# Editing a minibinder against tubulin-specific chaperone A

The target is tubulin-specific chaperone A from Mesangiospermae.

Target sequence: MATMRNLKIKTGTCKRIIKELHSYEKEVEREAAKTADMKEKGADSYDLKQQENVLAESRMMVPDCRKRLEAALADLKGTLGELEESEQKSGPEIDDARRTIVEGRP

Starting binder: SDEEEEIENLEGYTPSEIEMLRKRQKRKRFLKSAKKISKELKELLASGKISEEEVKAVKLALFEAYEAL

In silico complex, binder last:
Amino acid sequence: MATMRNLKIKTGTCKRIIKELHSYEKEVEREAAKTADMKEKGADSYDLKQQENVLAESRMMVPDCRKRLEAALADLKGTLGELEESEQKSGPEIDDARRTIVEGRP
Amino acid sequence: SDEEEEIENLEGYTPSEIEMLRKRQKRKRFLKSAKKISKELKELLASGKISEEEVKAVKLALFEAYEAL
Repeated sequence: MATMRNLKIKTGTCKRIIKELHSYEKEVEREAAKTADMKEKGADSYDLKQQENVLAESRMMVPDCRKRLEAALADLKGTLGELEESEQKSGPEIDDARRTIVEGRP
Repeated sequence: SDEEEEIENLEGYTPSEIEMLRKRQKRKRFLKSAKKISKELKELLASGKISEEEVKAVKLALFEAYEAL
């Protein structure tokens, strides 16, 4: 049974995953820049190998996070649709869910 | 935060997918710790408290531990 409380919870879940995704993307940018700088400066081979592993792990987290976001958004959209069918089409929870769905689009 | 991440909203995931995601998070956490240790080793080396040989041994051990995860 879809409720405003359920909608609010699922919206919050999506918001957290969106924030996580942005954090992973920024981390990839930082670690890629650091890796490039270390290569340019001739960093120690063990240090560079460690940094390359850090970058590789960071990169893998992005598609995993996108998959989690896709699942959470689908669940949120389903709950929102049920509420709209029962004529609950406005209110702060509805507005927040709609904004979050737009924000989470690829 | 960037330092510690928990996997959230696992609906629709198989048990093997969940296990893979948790393994990746564990490996990422290990690398963060290893990076911190490597920084401390550089400081100890610069202050003369350890040798280059000791630094190499610890870094190799960290790499081997990562590979075993």

All structures here are predicted, and every verdict on binding comes from scoring their interfaces rather than from measurement.

## E6D

Q: What happens when E6, in the starting binder's N-terminal loop, is shortened to aspartate?

A: Predicted affinity is about the same. E6 has no stable contact with the target, and D6 only grazes target E20, so little is gained or lost. The starting design remains the reference, the best binder so far.

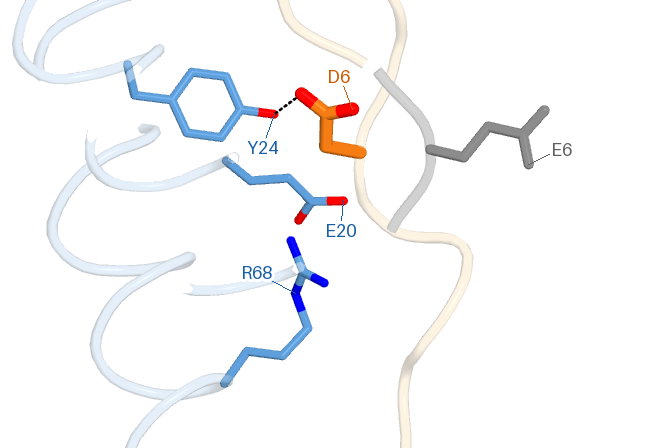
E6D near target E20, Y24 and R68, with the old side chain in gray, the new one in orange and target residues in blue. Each close-up shows one of several predicted models, with close polar atoms joined by dashes; the description keeps to bonds found in a majority of the models.

## Y13P

Q: How does the binder fare with proline replacing its loop residue Y13?

A: The modelled interface holds level. Y13 rests against target K67 and R68 and hydrogen-bonds to the R68 backbone, while P13 makes no lasting contact. The pose shifts, and binder R24 reaches target M61, but the contacts don't clearly explain why losing the ring costs so little. The reference keeps Y13.

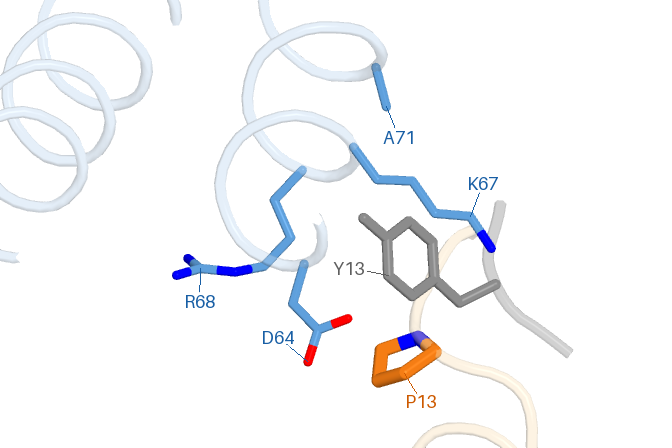
Y13P with target D64, K67, R68 and A71.

## L21V

Q: What does L21V do in the binder's first helix?

A: It lowers predicted affinity. L21 lies against target D64, whereas V21 loses steady touch with the target. Valine is shorter and less suited to a helix, and either property could contribute. The edit is dropped.

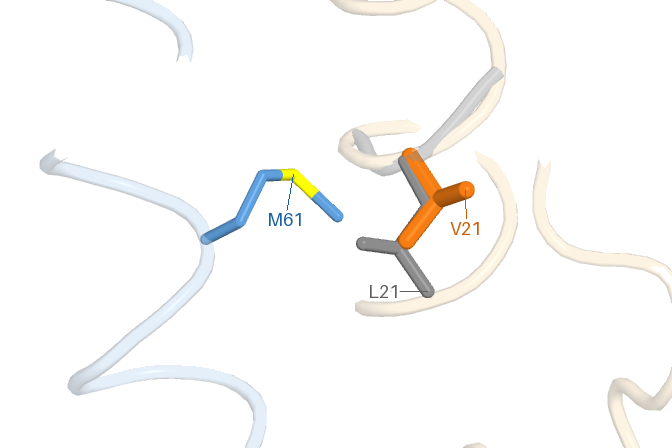
L21V near target M61, with the old binder laid onto the new pose.

## R24K

Q: Can lysine stand in for arginine at position 24 of the first helix?

A: The modelled interface deteriorates. R24 leans on target M60 and forms a salt bridge with target D64. Lysine keeps the charge, but the mutant cannot be placed on the target with confidence, so there are no reliable new contacts to explain the result. R24 stays.

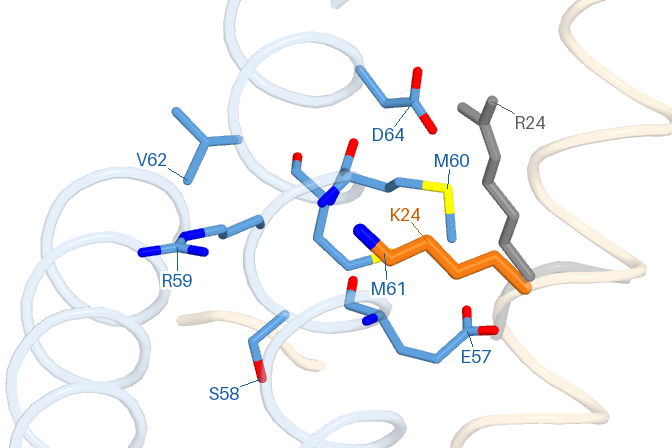
R24K laid onto the earlier design's pose, with target E57, M60, M61 and D64.

## E11V

Q: Binder E11 sits in the loop, close to the like charge of target D75. What does valine do here?

A: Predicted affinity goes down. V11 removes that pairing of negative charges but only brushes target A71. A hydrophobic side chain with little to bury against may be a poor trade, though the contacts leave the cause open. The reference is unchanged.

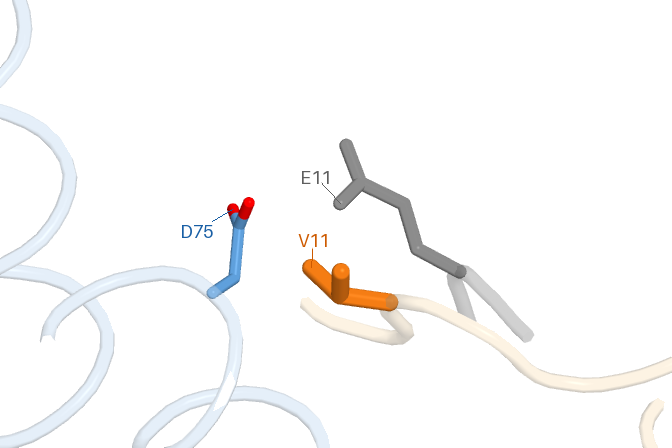
E11V near target D75.

## K35Q

Q: What comes of swapping K35, in the binder's first helix, for glutamine?

A: Predicted affinity is much higher. K35 forms a salt bridge with target E31 but also sits near the positive target K34. Neutral Q35 hydrogen-bonds to target Q51, and binder K32 takes over the bridge to E31. The binder probably benefits from shedding a repulsion while keeping the attraction. This mutant becomes the reference.

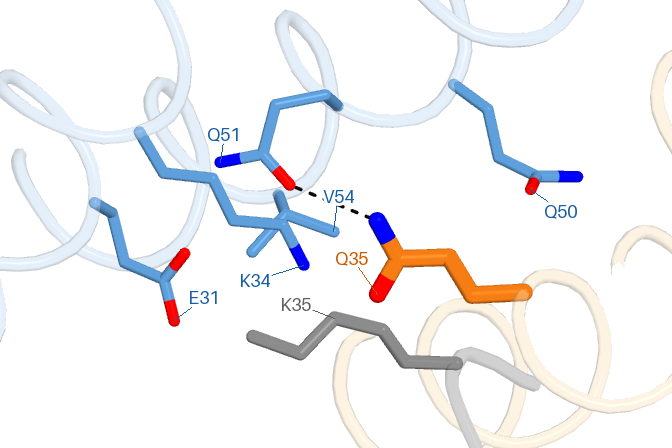
K35Q among target E31, K34, Q50, Q51 and V54.

## E6Q/E17V/L31F

Q: How does the loop edit E6Q combine with E17V and L31F in the first helix?

A: The modelled interface deteriorates sharply. Q6 merely skims target K19. Position 17 trades its salt bridge with target K67 for packing against R68, and the bulkier F31 meets target Q50 and V54 where leucine met N53 and V54. The pose shifts, taking binder R24 from target M60 and D64 to E27. No single edit can be blamed, and none is kept.

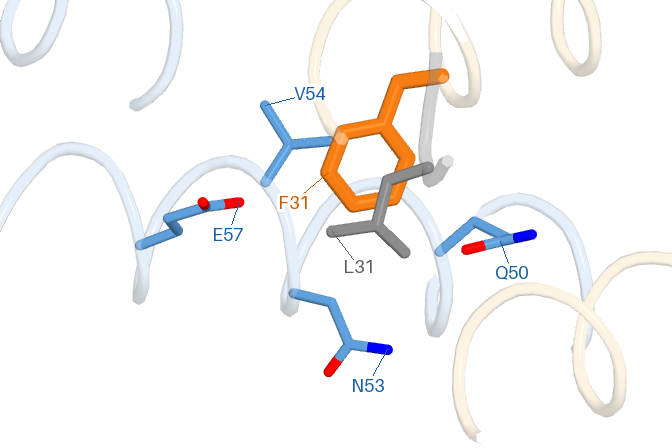
L31F with target Q50, N53, V54 and E57.

## E11S/L31A

Q: What about smaller side chains at binder positions 11 and 31?

A: This mutant has lower predicted affinity. S11 grazes target T13 and R16, just as E11 does in the reference. A31 hardly reaches target N53 and V54, where L31 fits snugly, and binder S38 switches its hydrogen bond from target Q50 to D47. Lost leucine packing is the likelier cause, though it isn't tested alone. Both edits are discarded.

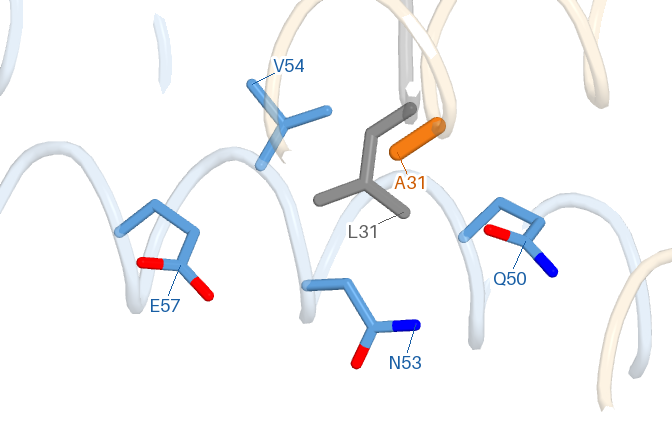
L31A with target Q50, N53, V54 and E57.

## N9D/R24M

Q: What follows from an aspartate at loop position 9 and a methionine at helix position 24?

A: Predicted affinity hardly moves. D9 retains the backbone hydrogen bond that N9 makes with target R68. M24 gives up the salt bridge to target D64 but still nestles against M60 and M61. The reference stands.

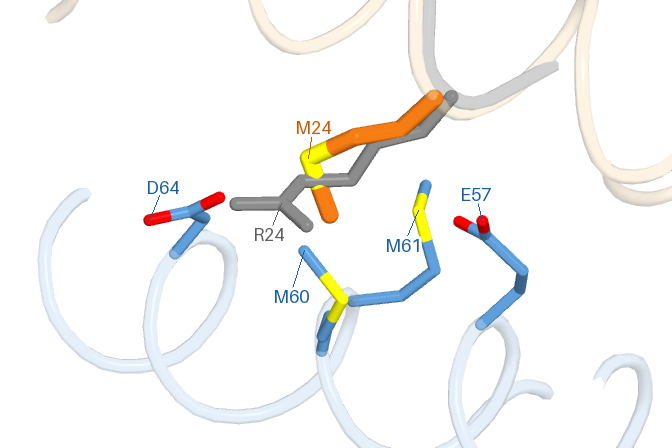
R24M with target E57, M60, M61 and D64.

## E17L/Q35E/Y66E

Q: How does the binder respond to E17L and Q35E in the first helix, plus Y66E in the second?

A: Predicted affinity is far lower. L17 lies on target R68 instead of pairing with K67. E35 exchanges the hydrogen bond to target Q51 for a salt bridge with K34, and E66 leaves target N53 and E57 to hydrogen-bond with Q50.

As with E6Q/E17V/L31F, the pose shifts and binder R24 moves to target E27. Both mutants remove E17, suggesting that its salt bridge helps hold the pose, although neither isolates it. The edits are set aside.

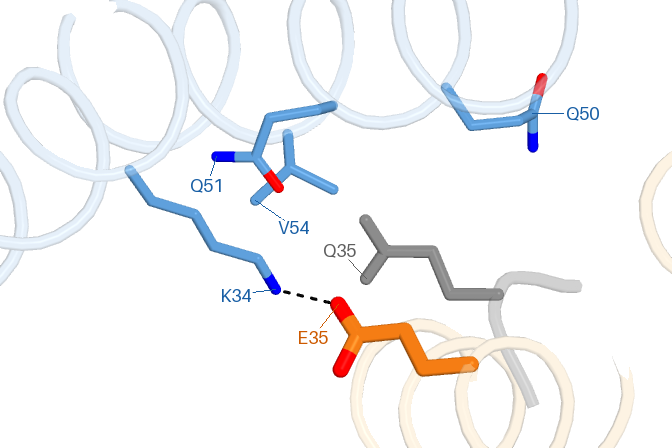
Q35E with target K34, Q50, Q51 and V54.

## R24M

Q: What does R24M do on its own?

A: It leaves the modelled interface about as good as before. M24 again keeps the packing on target M60 and M61 without the bridge to D64. That bridge therefore looks dispensable, and its loss is unlikely to explain the R24K result. A flexible, nonpolar side chain plausibly suits these two methionines. The reference is unchanged.

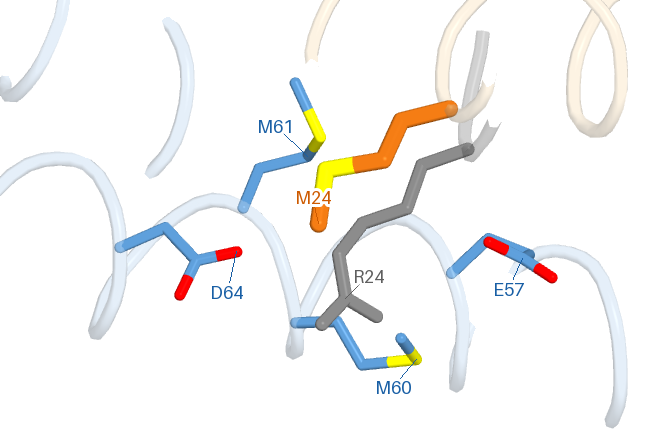
R24M beside target E57, M60, M61 and D64.

## K28R/S38T/L60K

Q: What is the effect of K28R and S38T in the first helix, together with L60K in the second?

A: The modelled interface improves. R28 preserves the salt bridge to target E27 and the contact with E57, and extends to M61. T38 keeps serine's hydrogen bond to target Q50. K60 settles against target Y46, where L60 has no stable contact in the reference.

The binder's loop also engages, with I7 against target R68 and E8 bonding to R16 and R68, while binder K32 loses its bridge to target E31. The credit cannot be divided, and all three edits enter the reference.

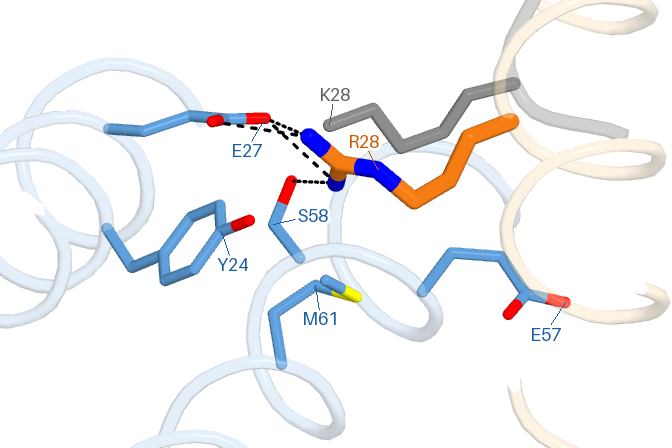
K28R with target Y24, E27, E57, S58 and M61.

## E3D

Q: Does shortening E3, near the binder's N-terminus, make a difference?

A: Predicted affinity is essentially unchanged. Neither E3 nor D3 keeps in contact with the target, and the charge is the same. The edit is not carried forward.

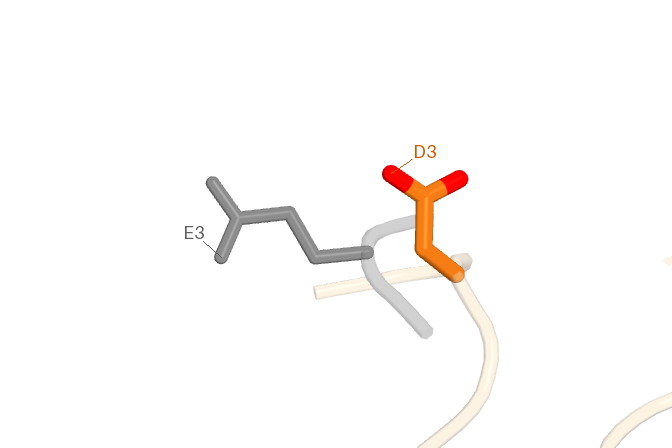
E3D, with no target residue close enough to draw.

## Q25L

Q: What happens when the first helix's polar Q25 becomes leucine?

A: Predicted affinity rises. Q25 has no consistent partner, but L25 packs against target M61. With no other contacts changing, the gain probably comes from covering more of that hydrophobic side chain. This is the new reference.

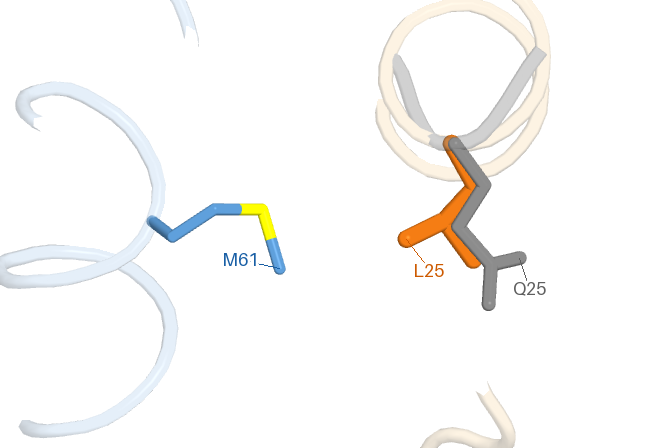
Q25L beside target M61.

## R28Y/Y66A

Q: What if the binder gains a tyrosine at position 28 and loses the one at 66?

A: The modelled interface deteriorates. Y28 replaces the salt bridge to target E27 with hydrogen bonds to E27 and E31, and spreads across V54, E57, S58 and M61. A66 loses tyrosine's hold on target N53 and E57. The pose shifts, separating binder L25 from target M61 and binder K59 from target D44 and D47. The broad new contacts apparently cannot offset these losses, and neither edit is kept.

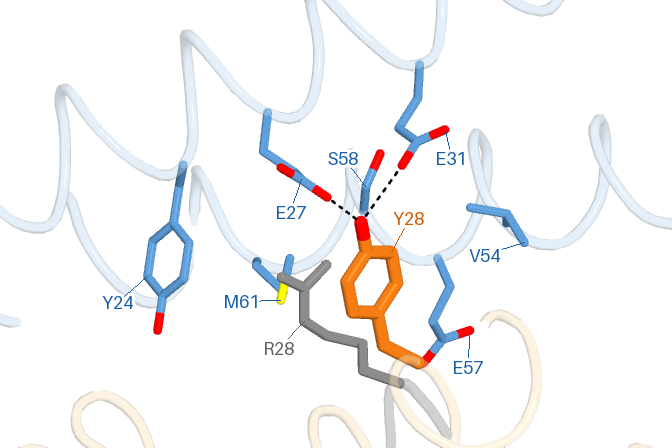
R28Y with target E27, E31, V54, E57, S58 and M61.

## R27K/F63E

Q: How do R27K in the first helix and F63E in the second work together?

A: They bring predicted affinity down. K27 rests on target E57 as arginine does. F63 packs against target Y46 and K49, but E63 scarcely touches Y46, and binder K59 loses its bridges to target D44 and D47. Putting a charge in place of a packing ring, near two acidic target residues, is the more plausible cause, though unproven. The reference stays.

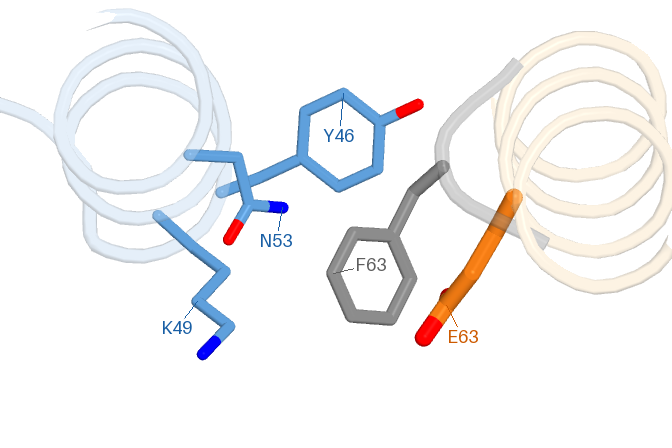
F63E with target Y46, K49 and N53.

## Y66L

Q: Can leucine take the place of Y66 in the binder's second helix?

A: Predicted affinity is lower with leucine. Y66 lies on target N53 and hydrogen-bonds to E57. L66 has no hydroxyl for that bond and only brushes N53, while binder K60 loses touch with target Y46. This single edit suggests that tyrosine's reach and polar tip matter, and that its removal contributed to the results of the Y66E and Y66A mutants. Y66 is retained.

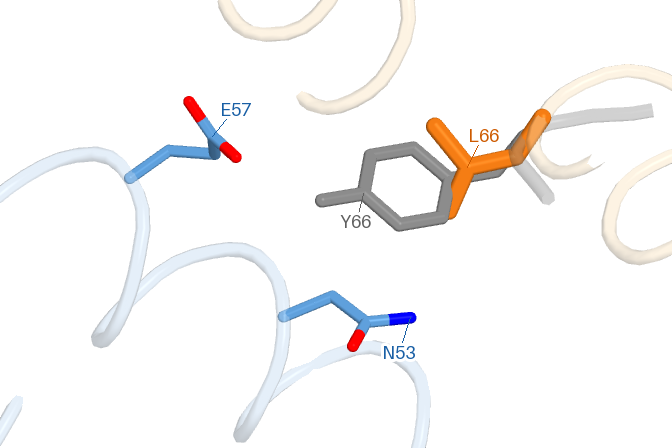
Y66L with target N53 and E57.

## R24M/V55Q

Q: What does R24M do in the current reference, paired with V55Q in the second helix?

A: The modelled interface improves. M24 packs on target M60 and M61 just like R24, which by now has no bridge to D64 to lose. Neither V55 nor Q55 makes steady target contact. Elsewhere, binder E8 gains packing on target I17 and binder L21 leaves target D64.

These contacts offer no clear explanation. R24M was neutral in an earlier reference and V55Q is never tried alone, so neither can claim the gain. Both join the reference.

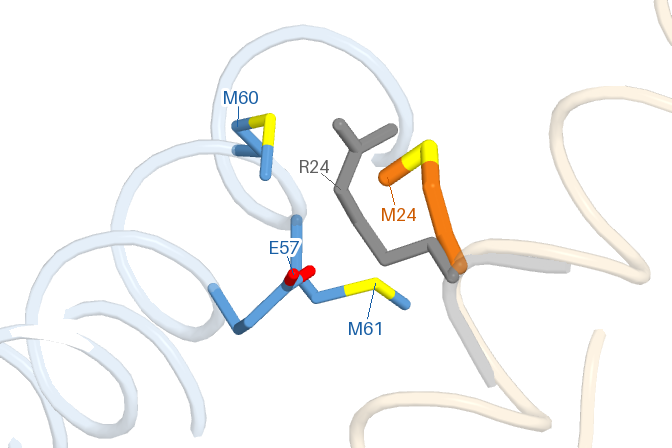
R24M with target E57, M60 and M61.

## F63L

Q: How does leucine compare with F63 in the binder's second helix?

A: The two give similar predicted affinity. L63 keeps the packing on target Y46 and K49 and adds Q50, while binder Y13 loses a hydrogen bond to the backbone of target D64. A sizeable hydrophobic side chain seems to suffice here, aromatic or not. The reference keeps F63.

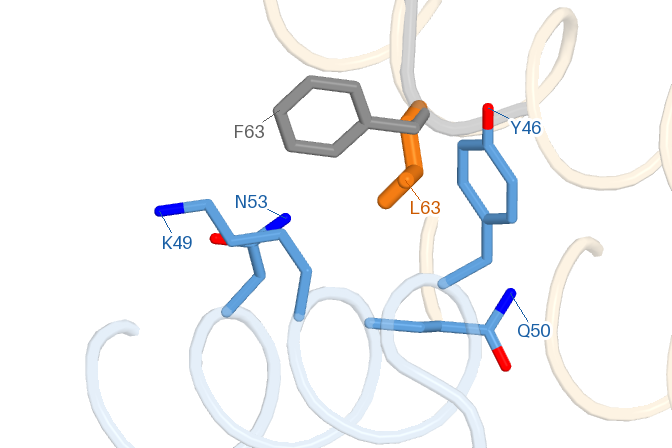
F63L with target Y46, K49, Q50 and N53.

## The final design

The best design carries R24M/Q25L/K28R/Q35/T38-containing helix 1 and an edited helix 2; its full set of changes is R24M/Q25L/K28R/K35Q/S38T/V55Q/L60K. Its predicted affinity is far higher than that of the start, and its interface is modelled with confidence.

Final sequence: SDEEEEIENLEGYTPSEIEMLRKMLKRRRFLKSAQKITKELKELLASGKISEEEQKAVKKALFEAYEAL

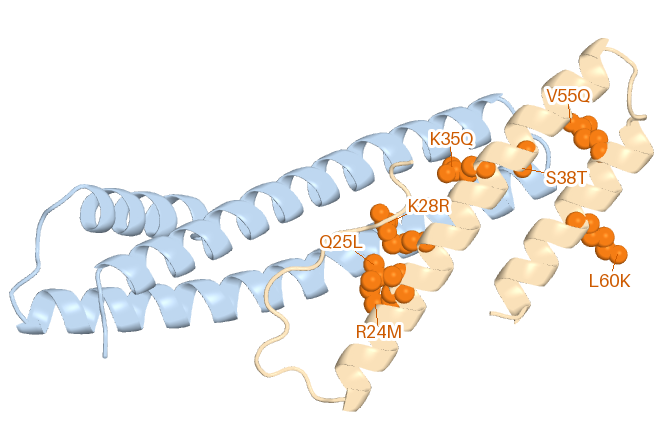
The whole final complex, with the target in pale blue, the binder in pale orange and the side chains that differ from the start as orange spheres.

## What this target wants from a binder

Along the binder's first helix, the predictions favor nonpolar packing on target M60 and M61, supplied by M24 and L25, and a leucine at 31 against target N53 and V54. Position 35 does much better as neutral glutamine than as lysine, probably because target K34 is nearby. Salt bridges flank this packing, from binder E17, R27 and R28 to target K67, E57 and E27 respectively, and binder T38 hydrogen-bonds to target Q50.

On the second helix, the predictions favor tyrosine at 66 for target N53 and E57, and phenylalanine or leucine at 63 for target Y46 and K49. Binder K59 pairs with target D44 and D47, and K60 rests on Y46. The binder's loop contacts target R16 and R68 but tolerates E3D, E6D, N9D and Y13P.

The single edits to avoid are E11V, L21V, R24K and Y66L. Combined edits also argue, less directly, against removing E17, resizing L31 or putting an acid at 63, since every mutant that does so has lower predicted affinity.